# Reading an Antibody Interface on an Arginine-Rich Protein: Questions and Worked Answers

## The target and its site

The target is a phage ABA sandwich domain-containing protein from Bacteria; the sequence shown may be only one domain of it.

Target sequence: MREQLISAGLWDPSNPNNPARSITAARQVMRRLAVRFRYQGQDAKGHYEYVVYEPQTGSTIATGRGETPAIAICRAALQARRRN

The site mixes positive charge with aromatic and polar surface. Arg27 and Arg31 lie on a helix, Arg36 in a loop, and Phe37, Arg38, Tyr39, Tyr48 and Tyr53 on strands. Pro55, Gln56 and Thr57 form a nearby loop.

The binder is an antibody Fv. Its residues carry the prefix H: (heavy chain) or L: (light chain), numbered sequentially along each chain; residues without a prefix are the target's.

Starting binder, the first incumbent: VH: QVQLVQSGAEVKKPGSSVKVSCKASGGIFKNYIIGWVRQAPGQGLEWVGSVYPSYGTTNYARKFQGRVTITADKSSNIAYMELTSLRFEDTAVYYCARVYGDEDYYSGDFLLLGVEVWGQGTTVTVSS VL: QSALTQPPSASGSPGQSVTISCTGTYNDIGNLDYVSWYQQHAGKVPKLMIFETDLRPSGVPDRFSGSKSGNTASLTVSGLQAEDEADYYCSSGVKGKILLVFGGGTKLTVL

Modelled complex:
């Protein structure tokens, strides 16, 4: 996860924190995109879903799912980067 | 399109109450925090309070505690602000606002980060 | 007086830069880790100009910028234009509550 984020320009290689293990660090990933995002819910397996959205239309730009909130956020950010 | 549409202007007497409605359209209402902001003539913005419809959580600014009640009806996508014991100083435009924030699953803390959508405003005039 | 202190006014000539400060004045409001800035023209609803201290929403010109140093956040408007004449408010969240606090507002005049 951390290496994918670095390759996408979403994480500073000199920062030792792991965005996949910290919601605070995962949130900093989203700041690099300057996007709005929110928690969407959990599935029956307890996987978290986060969405990146356009506030004025409510449209979903990207979705990320993961076993933790931090993983879900990072995956949503990676998808948002690819669609930009 | 995401919109917040508020009820019409009100003229009230001192000591009475007012209840302003805010209908949300677009998006998923239960996922939004709805705040209320007022602005007296020639004055600045002032936060009144908030509701999180999914959890039923409310918080009120200290200045309004005891006089304000903020509610949400998820079935109709309407939020309400009721302000009681009205005074002349309560004369203002009242805005509802859709707020975004960060919910930390592990700590349970919530932090409001800003207003993303404003209602058109409801003028409340307190006059004898 | 709000918990966030802003100067009541600021001014500049077209093409200049102006900076508006927002300083936390109460201990029960956390650090200014995340500050938003709003522009309000007379008779209009406020518009979000800066979120999360220094991020611009889509559609906001890049001549609007935000920064923070210590307990003070700043909004800088560069290349000042007549249309920038408005009231400007900062806001910050209250940790552990679903509340925002606004600064007292700054009237920006374009000379």
């Amino acid at each position: 996860m951390r290496e994918q984020l670095i390759s996408a320009g979403l994480w500073d290689p000199s920062n030792p924190n792991n965005p996949a293990r910290s919601i605070t660090a995962a949130r900093q990933v989203m700041r690099r995109l300057a996007v709005r995002f929110r928690y969407q819910g959990q599935d029956a397996k307890g996987h978290y879903e986060y969405v990146v959205y356009e506030p004025q239309t409510g449209s979903t730009i990207a979705t990320g799912r993961g076993e933790t909130p931090a993983i879900a956020i990072c995956r949503a950010a990676l998808q948002a980067r690819r669609r930009n | 399109q995401v919109q917040l549409v508020q009820s019409g202007a009100e003229v009230k007497k001192p000591g009475s109450s007012v209840k302003v409605s805010c209908k949300a359209s677009g998006g998923i209402f239960k996922n939004y925090i709805i705040g209320w902001v007022r602005q007296a003539p020639g004055q600045g913005l002032e936060w009144v309070g908030s509701v999180y419809p999914s959890y039923g959580t409310t918080n009120y600014a200290r200045k309004f505690q005891g006089r304000v009640t903020i509610t949400a009806d998820k079935s109709s996508n309407i939020a309400y602000m009721e302000l009681t014991s009205l005074r002349f100083e309560d004369t203002a435009v009242y805005y509802c606002a859709r707020v975004y924030g960060d919910e930390d699953y592990y700590s349970g803390d919530f932090l409001l980060l800003g207003v993303e959508v404003w209602g058109q405003g409801t003028t409340v005039t307190v006059s004898s | 007086q709000s918990a966030l202190t802003q100067p009541p006014s600021a001014s500049g000539s077209p093409g200049q830069s102006v900076t508006i400060s927002c300083t936390g004045t109460y201990n029960d409001i956390g650090n200014l880790d995340y500050v938003s800035w709003y522009q309000q023209h007379a008779g209009k609803v406020p518009k979000l100009m800066i979120f999360e201290t220094d991020l611009r929403p889509s559609g906001v010109p890049d001549r609007f910028s935000g920064s923070k140093s210590g307990n003070t956040a700043s909004l800088t408007v560069s290349g000042l234009q007549a249309e920038d004449e408005a009231d400007y408010y900062c806001s910050s969240g209250v940790k552990g509550k679903i509340l925002l606090v606004f600064g007292g507002g700054t009237k920006l005049t374009v000379l």

Every structure and every verdict here is computed; nothing was measured in a laboratory.

## The light chain's second loop

Problem: My supervisor asked me to check this, so I would be grateful for your help: is the L:Y34N + L:D54E version predicted to be a better binder than the incumbent?

Solution: No, it is predicted to be a poorer binder, and the incumbent stays. In the incumbent, L:Tyr34 (first light loop) makes only slight contact with Arg27, while L:Asp54 (second light loop) forms a salt bridge with Arg31. The variant's modelled pose is too uncertain to read contacts from. Glu keeps the negative charge but is longer, so perhaps it fits less well; the paired mutations cannot be separated.

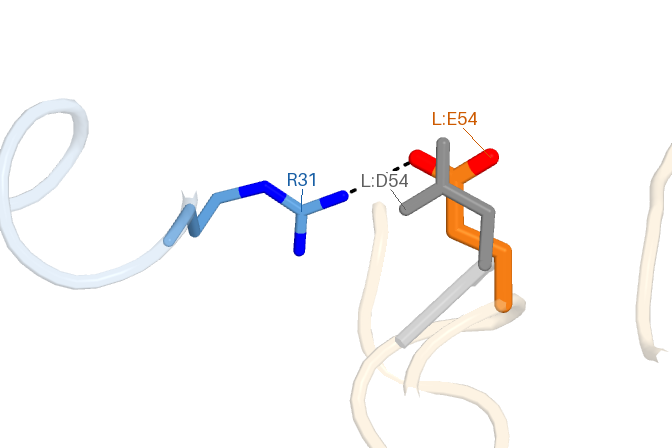
Close-up of L:D54E, with the old side chain gray, the new one orange and the target's Arg31 blue. Dashes in these pictures mark polar contacts in a single prediction; the text goes by what most predictions agree on, which may be fewer bonds.

Problem: Is predicted binding to the target preserved, improved, or reduced following L:D54W + L:L55Q?

Solution: Reduced, by a large margin; the incumbent stays. Before the change, L:Asp54 pairs with Arg31 and its neighbour L:Leu55 packs against Arg31 and Ala34. No reliable pose replaces these contacts. A likely reason is that Trp carries no negative charge to offer Arg31, though L:L55Q may share the blame.

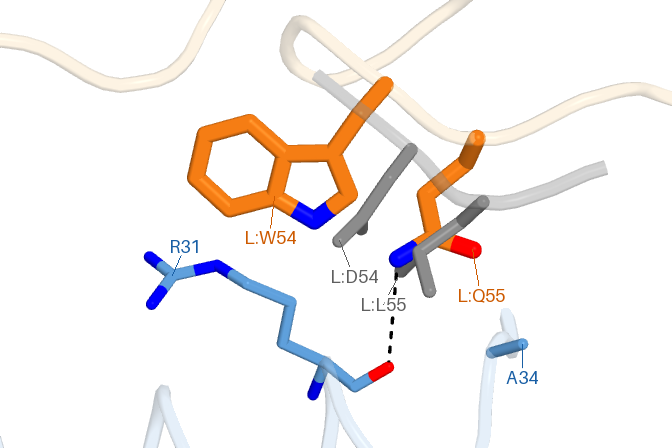
Close-up of L:D54W and L:L55Q beside the target's Arg31 and Ala34.

## The long third heavy loop and its neighbours

Problem: Should H:Y100L + H:L113V be considered a predicted gain-of-binding variant?

Solution: No, it is predicted to lose binding heavily, and it is not kept. Both residues sit in the third heavy loop. H:Tyr100 packs on Arg36, and H:Leu113 only grazes Arg27. The variant's pose cannot be trusted in detail. Leu lacks the aromatic ring that Tyr lays against Arg36, which may explain much of the loss.

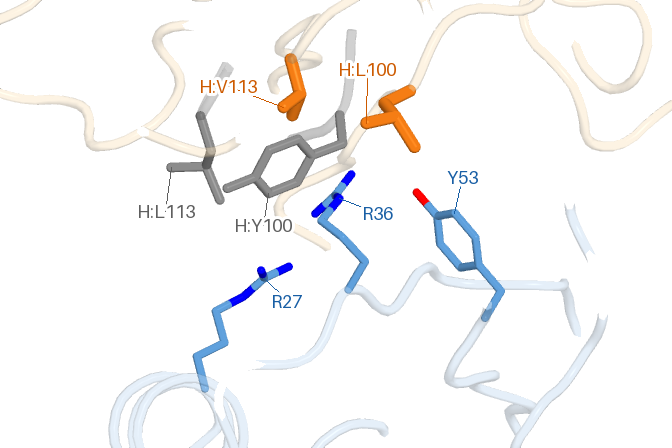
Close-up of H:Y100L and H:L113V, with the target's Arg27, Arg36 and Tyr53.

Problem: Does H:F29Q + L:F51Y sacrifice predicted binding strength?

Solution: No, predicted strength improves, and this variant becomes the incumbent. Residue H:29, in the first heavy loop, has no steady target contact before or after. L:Phe51, a framework residue, packs on Arg36; as Tyr, its side chain instead hydrogen-bonds to the backbone of Ala34. Nearby, the H:Asn31 side chain gains a hydrogen bond to the backbone of Tyr39. The added polar contacts may help, but neither mutation can claim the gain.

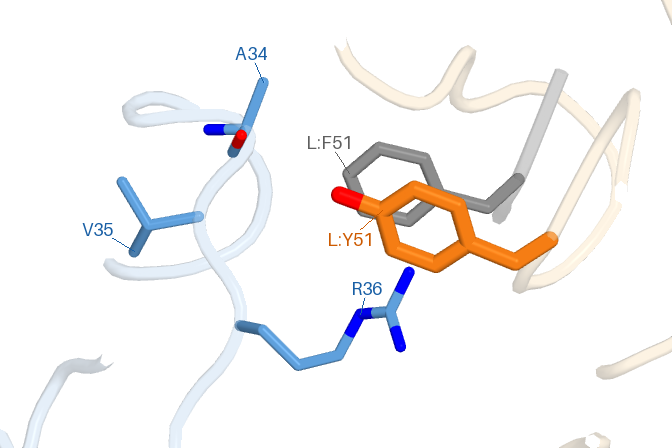
Close-up of L:F51Y near the target's Ala34, Val35 and Arg36.

Problem: Evaluate the effect of H:D102Q + H:Y106F on the predicted affinity of the binder for the target.

Solution: Predicted affinity decreases sharply, so the incumbent stays. Both positions are in the third heavy loop. H:Asp102 forms a salt bridge with Arg27, whereas H:Tyr106 has no steady contact. Gln removes the charge and Phe removes a hydroxyl, but the new pose is not dependable, so the contacts do not show which change matters.

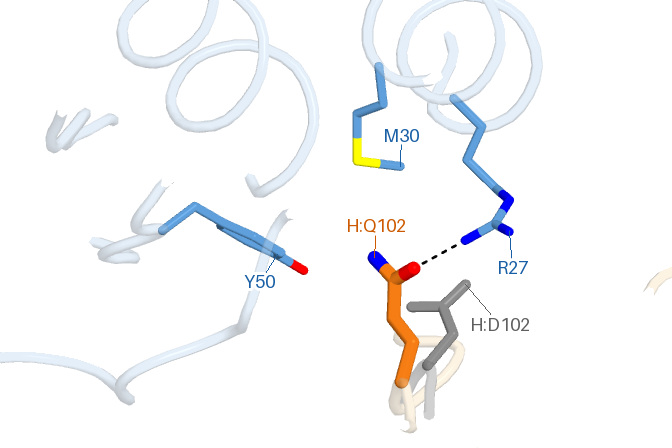
Close-up of H:D102Q, with the target's Arg27, Met30 and Tyr50.

Problem: A colleague wants this checked too: is the H:Y105E + L:D54T version predicted to be a better binder than the incumbent?

Solution: No, it is predicted to be a poorer one, and it is set aside. H:105, in the third heavy loop, lacks a steady contact as either Tyr or Glu. At L:54, the salt bridge with Arg31 becomes a hydrogen bond from Thr. Trading a charged pair for a neutral contact plausibly weakens the hold, although H:Y105E may contribute.

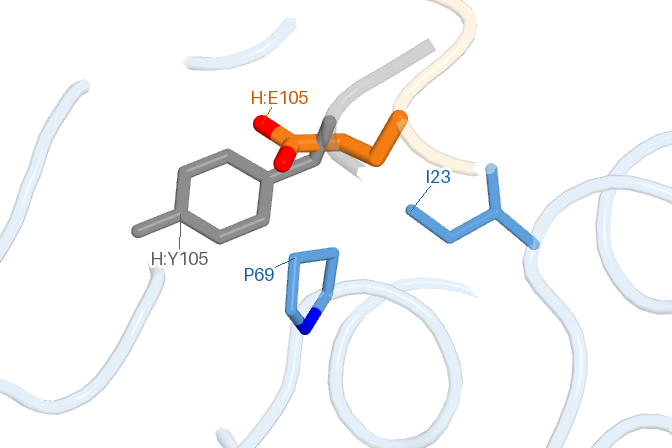
Close-up of H:Y105E, the old binder laid onto the new pose, with the target's Ile23 and Pro69.

## Around Arg36, Phe37 and Arg38

Problem: Is predicted binding preserved, improved, or reduced following H:G114D + L:Y51F?

Solution: Improved, and the variant becomes the incumbent. H:Gly114, in the third heavy loop, touches nothing steadily; Asp there forms a salt bridge with Arg36. L:51 returns to Phe, exchanging its hydrogen bond to Ala34's backbone for packing on Arg36. The side chain of H:Tyr100 also gains a hydrogen bond to the backbone of Phe37, and H:Tyr105 gains one to Tyr48. The new opposite-charge pair is a reasonable explanation, but the mutations arrive together.

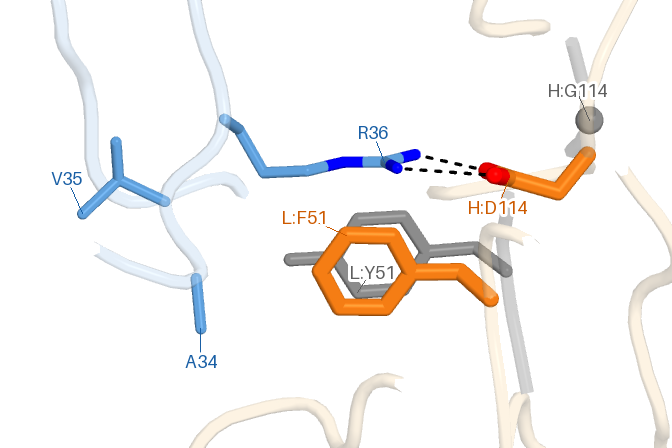
Close-up of H:G114D and L:Y51F, with the target's Ala34, Val35 and Arg36.

Problem: Should H:R98L + H:D102Q be considered a predicted gain-of-binding variant?

Solution: No, predicted binding is neutral, and the incumbent stays. H:Arg98 grazes Tyr53 and Pro55; Leu has no steady contact. At H:102, the salt bridge with Arg27 gives way to a hydrogen bond plus packing on Arg27 and Phe37. H:Gln29 gains contacts with Val51 and Thr60, and H:Val2 packs on Thr57, while H:Tyr105 loses its bond to Tyr48. Gln's polar contact may partly make up for the missing charge.

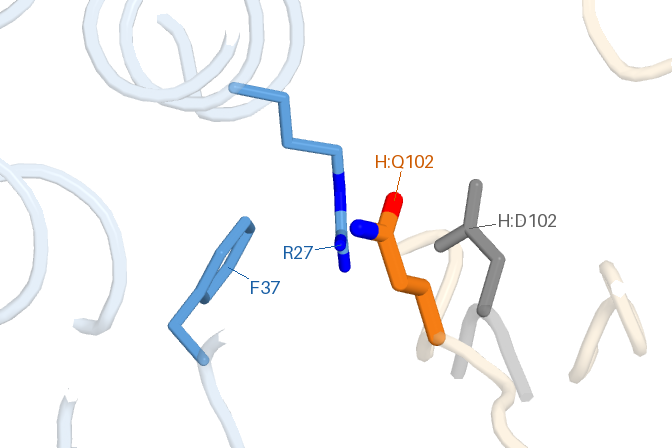
Close-up of H:D102Q beside the target's Arg27 and Phe37.

Problem: Does H:Y32P + H:Y100V sacrifice predicted binding strength?

Solution: Yes, predicted strength is sacrificed, and the variant is dropped. H:Tyr32, in the first heavy loop, touches Arg38 lightly; Pro does not hold on. H:Tyr100 packs on Arg36 and Phe37 and hydrogen-bonds to Phe37's backbone, while Val only packs on Arg38. H:Val2 loses its contacts with Gln56, and H:Asn31 its backbone bond to Arg38. L:Glu52 gains a salt bridge with Arg27. Val has neither Tyr's ring nor its hydroxyl, a probable part of the cost.

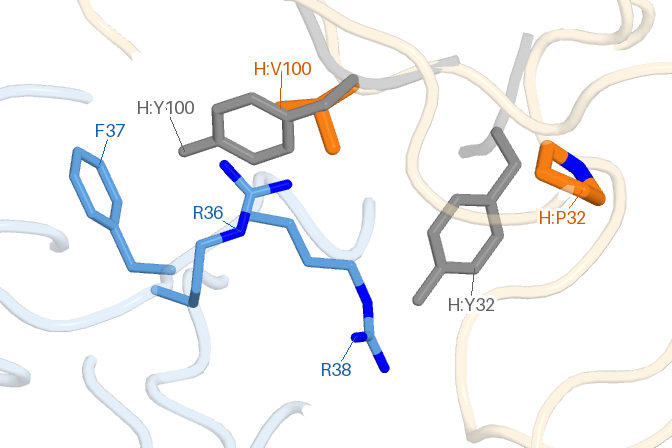
Close-up of H:Y32P and H:Y100V, the old binder laid onto the new pose, with the target's Arg36, Phe37 and Arg38.

Problem: Evaluate the effect of H:Y100L + H:D114N on the predicted affinity of the binder.

Solution: Predicted affinity decreases greatly; the incumbent stays. The variant puts two anchors at risk: H:Tyr100 on Arg36 and Phe37, and the H:Asp114 salt bridge with Arg36. The resulting pose is too doubtful to interpret. Losing an aromatic ring and a negative charge beside Arg36 could account for the drop, without saying which counts more.

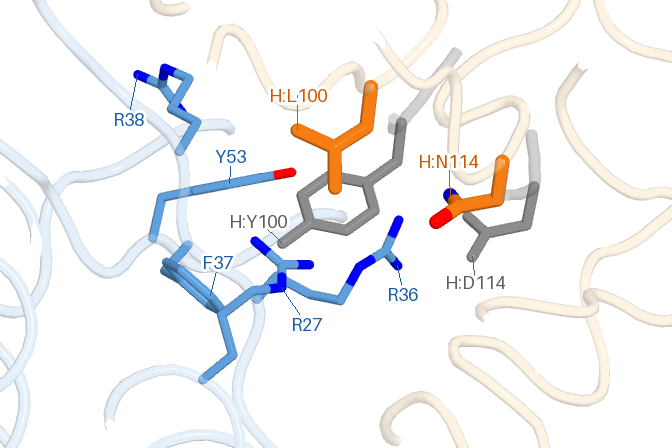
Close-up of H:Y100L and H:D114N, with the target's Arg27, Arg36, Phe37, Arg38 and Tyr53.

Problem: I have been asked to verify this one: is the H:Y106F + H:E116I version predicted to be a better binder than the incumbent?

Solution: No, it is predicted to be poorer, and it is not adopted. H:Tyr106 packs on Ile23; Phe has no steady contact. H:Glu116, late in the third heavy loop, forms salt bridges with Arg36 and Arg38, bonds to Tyr53 and packs on Tyr53 and Pro55. Ile only brushes the loop from Glu54 to Gly58. The whole pose shifts, gaining some hydrogen bonds and losing others. Ile cannot replace Glu's charge, the likeliest weakness here.

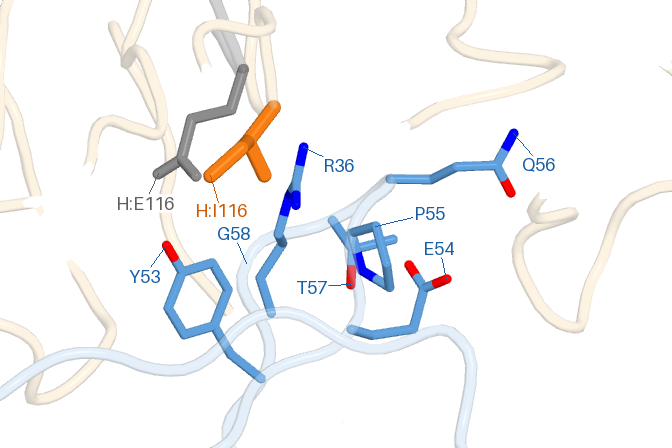
Close-up of H:E116I, with the target's Arg36, Tyr53, Glu54, Pro55, Gln56, Thr57 and Gly58.

Problem: Is predicted binding preserved, improved, or reduced following H:N31H + H:D114N?

Solution: Reduced, and by a lot; the incumbent stays. H:Asn31, in the first heavy loop, bonds through its backbone to Arg38 and through its side chain to the backbones of Tyr39 and Gln40. His merely grazes Tyr39. Asn114 also only grazes Arg36, where Asp had a salt bridge. H:Tyr105 loses its bond to Tyr48. The missing charge at H:114 probably hurts, alongside the lost bonds at H:31.

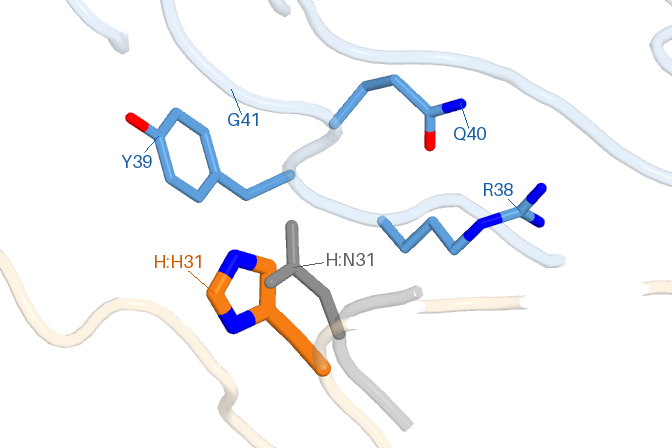
Close-up of H:N31H, with the target's Arg38, Tyr39, Gln40 and Gly41.

## Loop positions away from the contact surface, and the light-chain edge

Problem: Should H:L112G + L:L32G be considered a predicted gain-of-binding variant?

Solution: Yes, it is predicted to gain binding and becomes the incumbent. Neither H:112 (third heavy loop) nor L:32 (first light loop) steadily touches the target, before or after. Elsewhere, H:Asp102 now packs on Phe37 and H:Leu111 on Arg27. Gly's small size may let the loops settle differently, but the contacts do not prove it.

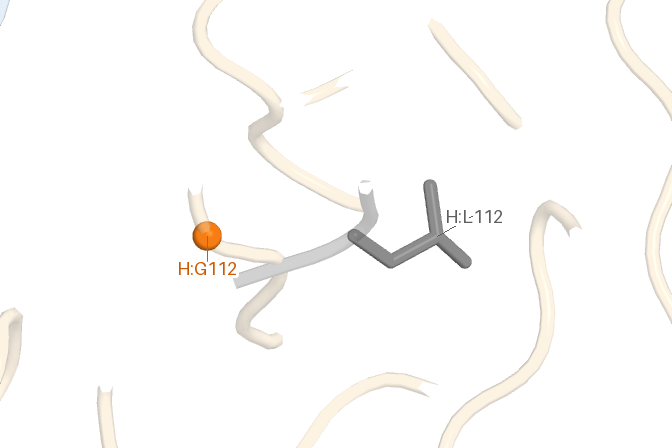
Close-up of H:L112G, the old binder laid onto the new pose, with no target residue close enough to be drawn.

Problem: Does H:P53A + L:I98L sacrifice predicted binding strength?

Solution: No, predicted strength is preserved; with no gain, the incumbent stays. H:53 (second heavy loop) and L:98 (third light loop) make no steady contact in either version. H:Gln29 gains a hydrogen bond to Arg38, while H:Tyr100 and H:Asp102 lose packing on Phe37. These modest swaps sit away from the target, consistent with a small effect.

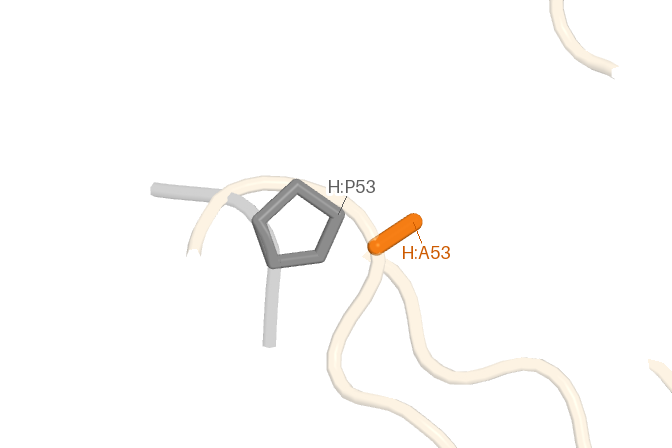
Close-up of H:P53A, with no target residue close enough to be drawn.

Problem: Evaluate the effect of H:Y106S + L:G96S on the predicted affinity of the binder.

Solution: There is no discernible effect on predicted affinity, and the incumbent stays. H:106 (third heavy loop) and L:96 (third light loop) lack steady contacts before and after. The one recorded loss is H:Tyr100's packing on Phe37. With no direct contact to lose, even the large cut from Tyr to Ser seems tolerable.

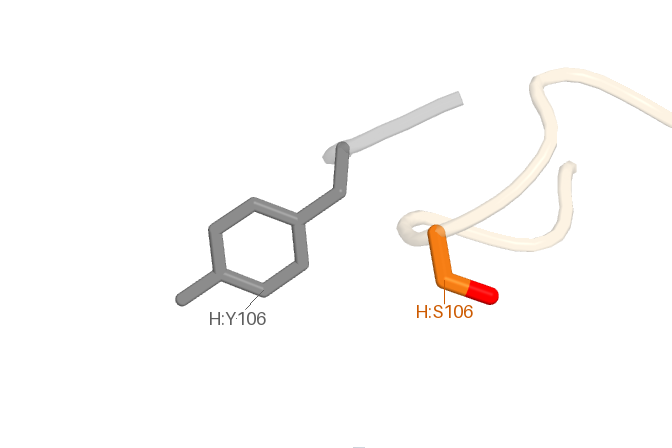
Close-up of H:Y106S, the old binder laid onto the new pose, with no target residue close enough to be drawn.

Problem: Another request for a second opinion: is the H:G112Y + H:D114G version predicted to be a better binder than the incumbent?

Solution: No, it is predicted to be a poorer binder, and it is rejected. H:112 stays out of steady contact even as Tyr. At H:114, Gly abandons the salt bridge with Arg36, and H:Tyr100 loses its packing on Phe37. The lost charge pair is a sensible suspect, but the bulky Tyr may also disturb the loop.

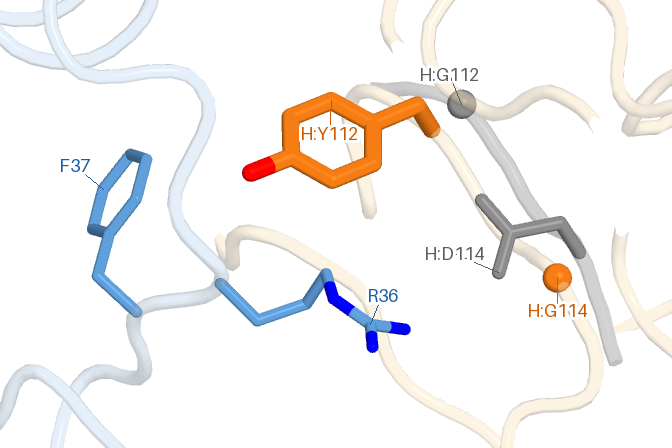
Close-up of H:G112Y and H:D114G, with the target's Arg36 and Phe37.

Problem: Is predicted binding preserved, improved, or reduced following L:F51Y + L:L55Q?

Solution: Reduced, so the incumbent stays. L:51 packs on Arg36 as either Phe or Tyr. L:Leu55 packs on Arg31 and Ala34, but Gln keeps only Arg31. H:Tyr100 and H:Asp102 also lose packing on Phe37. Polar Gln is probably a poorer partner for Ala34, though L:F51Y cannot be cleared.

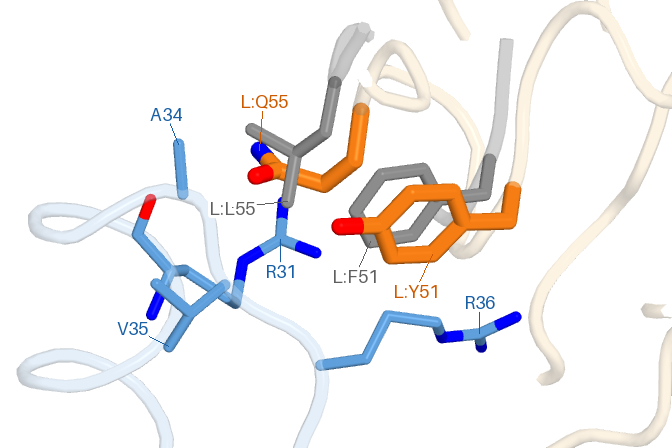
Close-up of L:F51Y and L:L55Q, with the target's Arg31, Ala34, Val35 and Arg36.

## The final design and what the target wants

The last incumbent is the overall best, predicted to be far better than the start. It carries H:F29Q, H:L112G, H:G114D and L:L32G; L:51 is Phe, as at the beginning. Confidence in its modelled interface is moderate, and whether it truly binds is unknown.

Final binder: VH: QVQLVQSGAEVKKPGSSVKVSCKASGGIQKNYIIGWVRQAPGQGLEWVGSVYPSYGTTNYARKFQGRVTITADKSSNIAYMELTSLRFEDTAVYYCARVYGDEDYYSGDFLGLDVEVWGQGTTVTVSS VL: QSALTQPPSASGSPGQSVTISCTGTYNDIGNGDYVSWYQQHAGKVPKLMIFETDLRPSGVPDRFSGSKSGNTASLTVSGLQAEDEADYYCSSGVKGKILLVFGGGTKLTVL

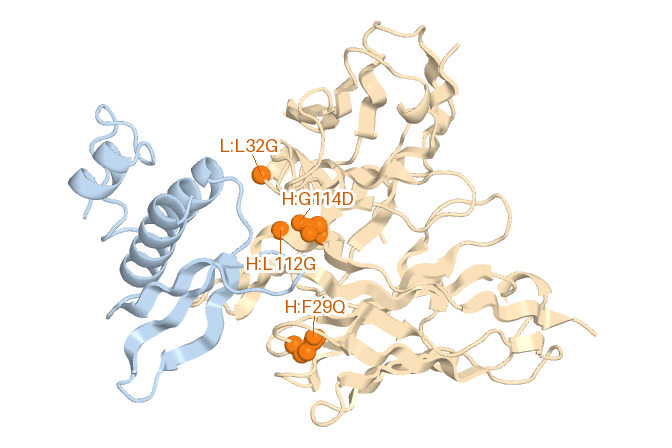
The whole final complex, with the target pale blue, the binder pale orange and the side chains that differ from the start as orange spheres.

The predictions favor negative charge facing the target's arginines. Asp at H:114 suits Arg36: its arrival accompanies a gain, and Asn or Gly there accompanies losses. Asp at L:54 suits Arg31; Glu, Trp and Thr all appear in poorer variants. Glu at H:116 serves Arg36, Arg38 and Tyr53. H:102 is less clear, since Gln appears in one large loss and one neutral result.

They also favor aromatic Tyr at H:100 against Arg36 and Phe37, where neither Leu nor Val keeps pace; Asn at H:31 for the strand backbone; and greasy Leu at L:55 beside Ala34. L:51 accepts Phe or Tyr, with no clear preference. Away from the surface, H:106 tolerates Ser, and small Gly at H:112 looks favorable.

What to avoid, then, is stripping acids from the arginine contacts, trimming H:Tyr100, or making L:55 polar. Because every variant pairs two mutations, these remain computed tendencies, not isolated effects.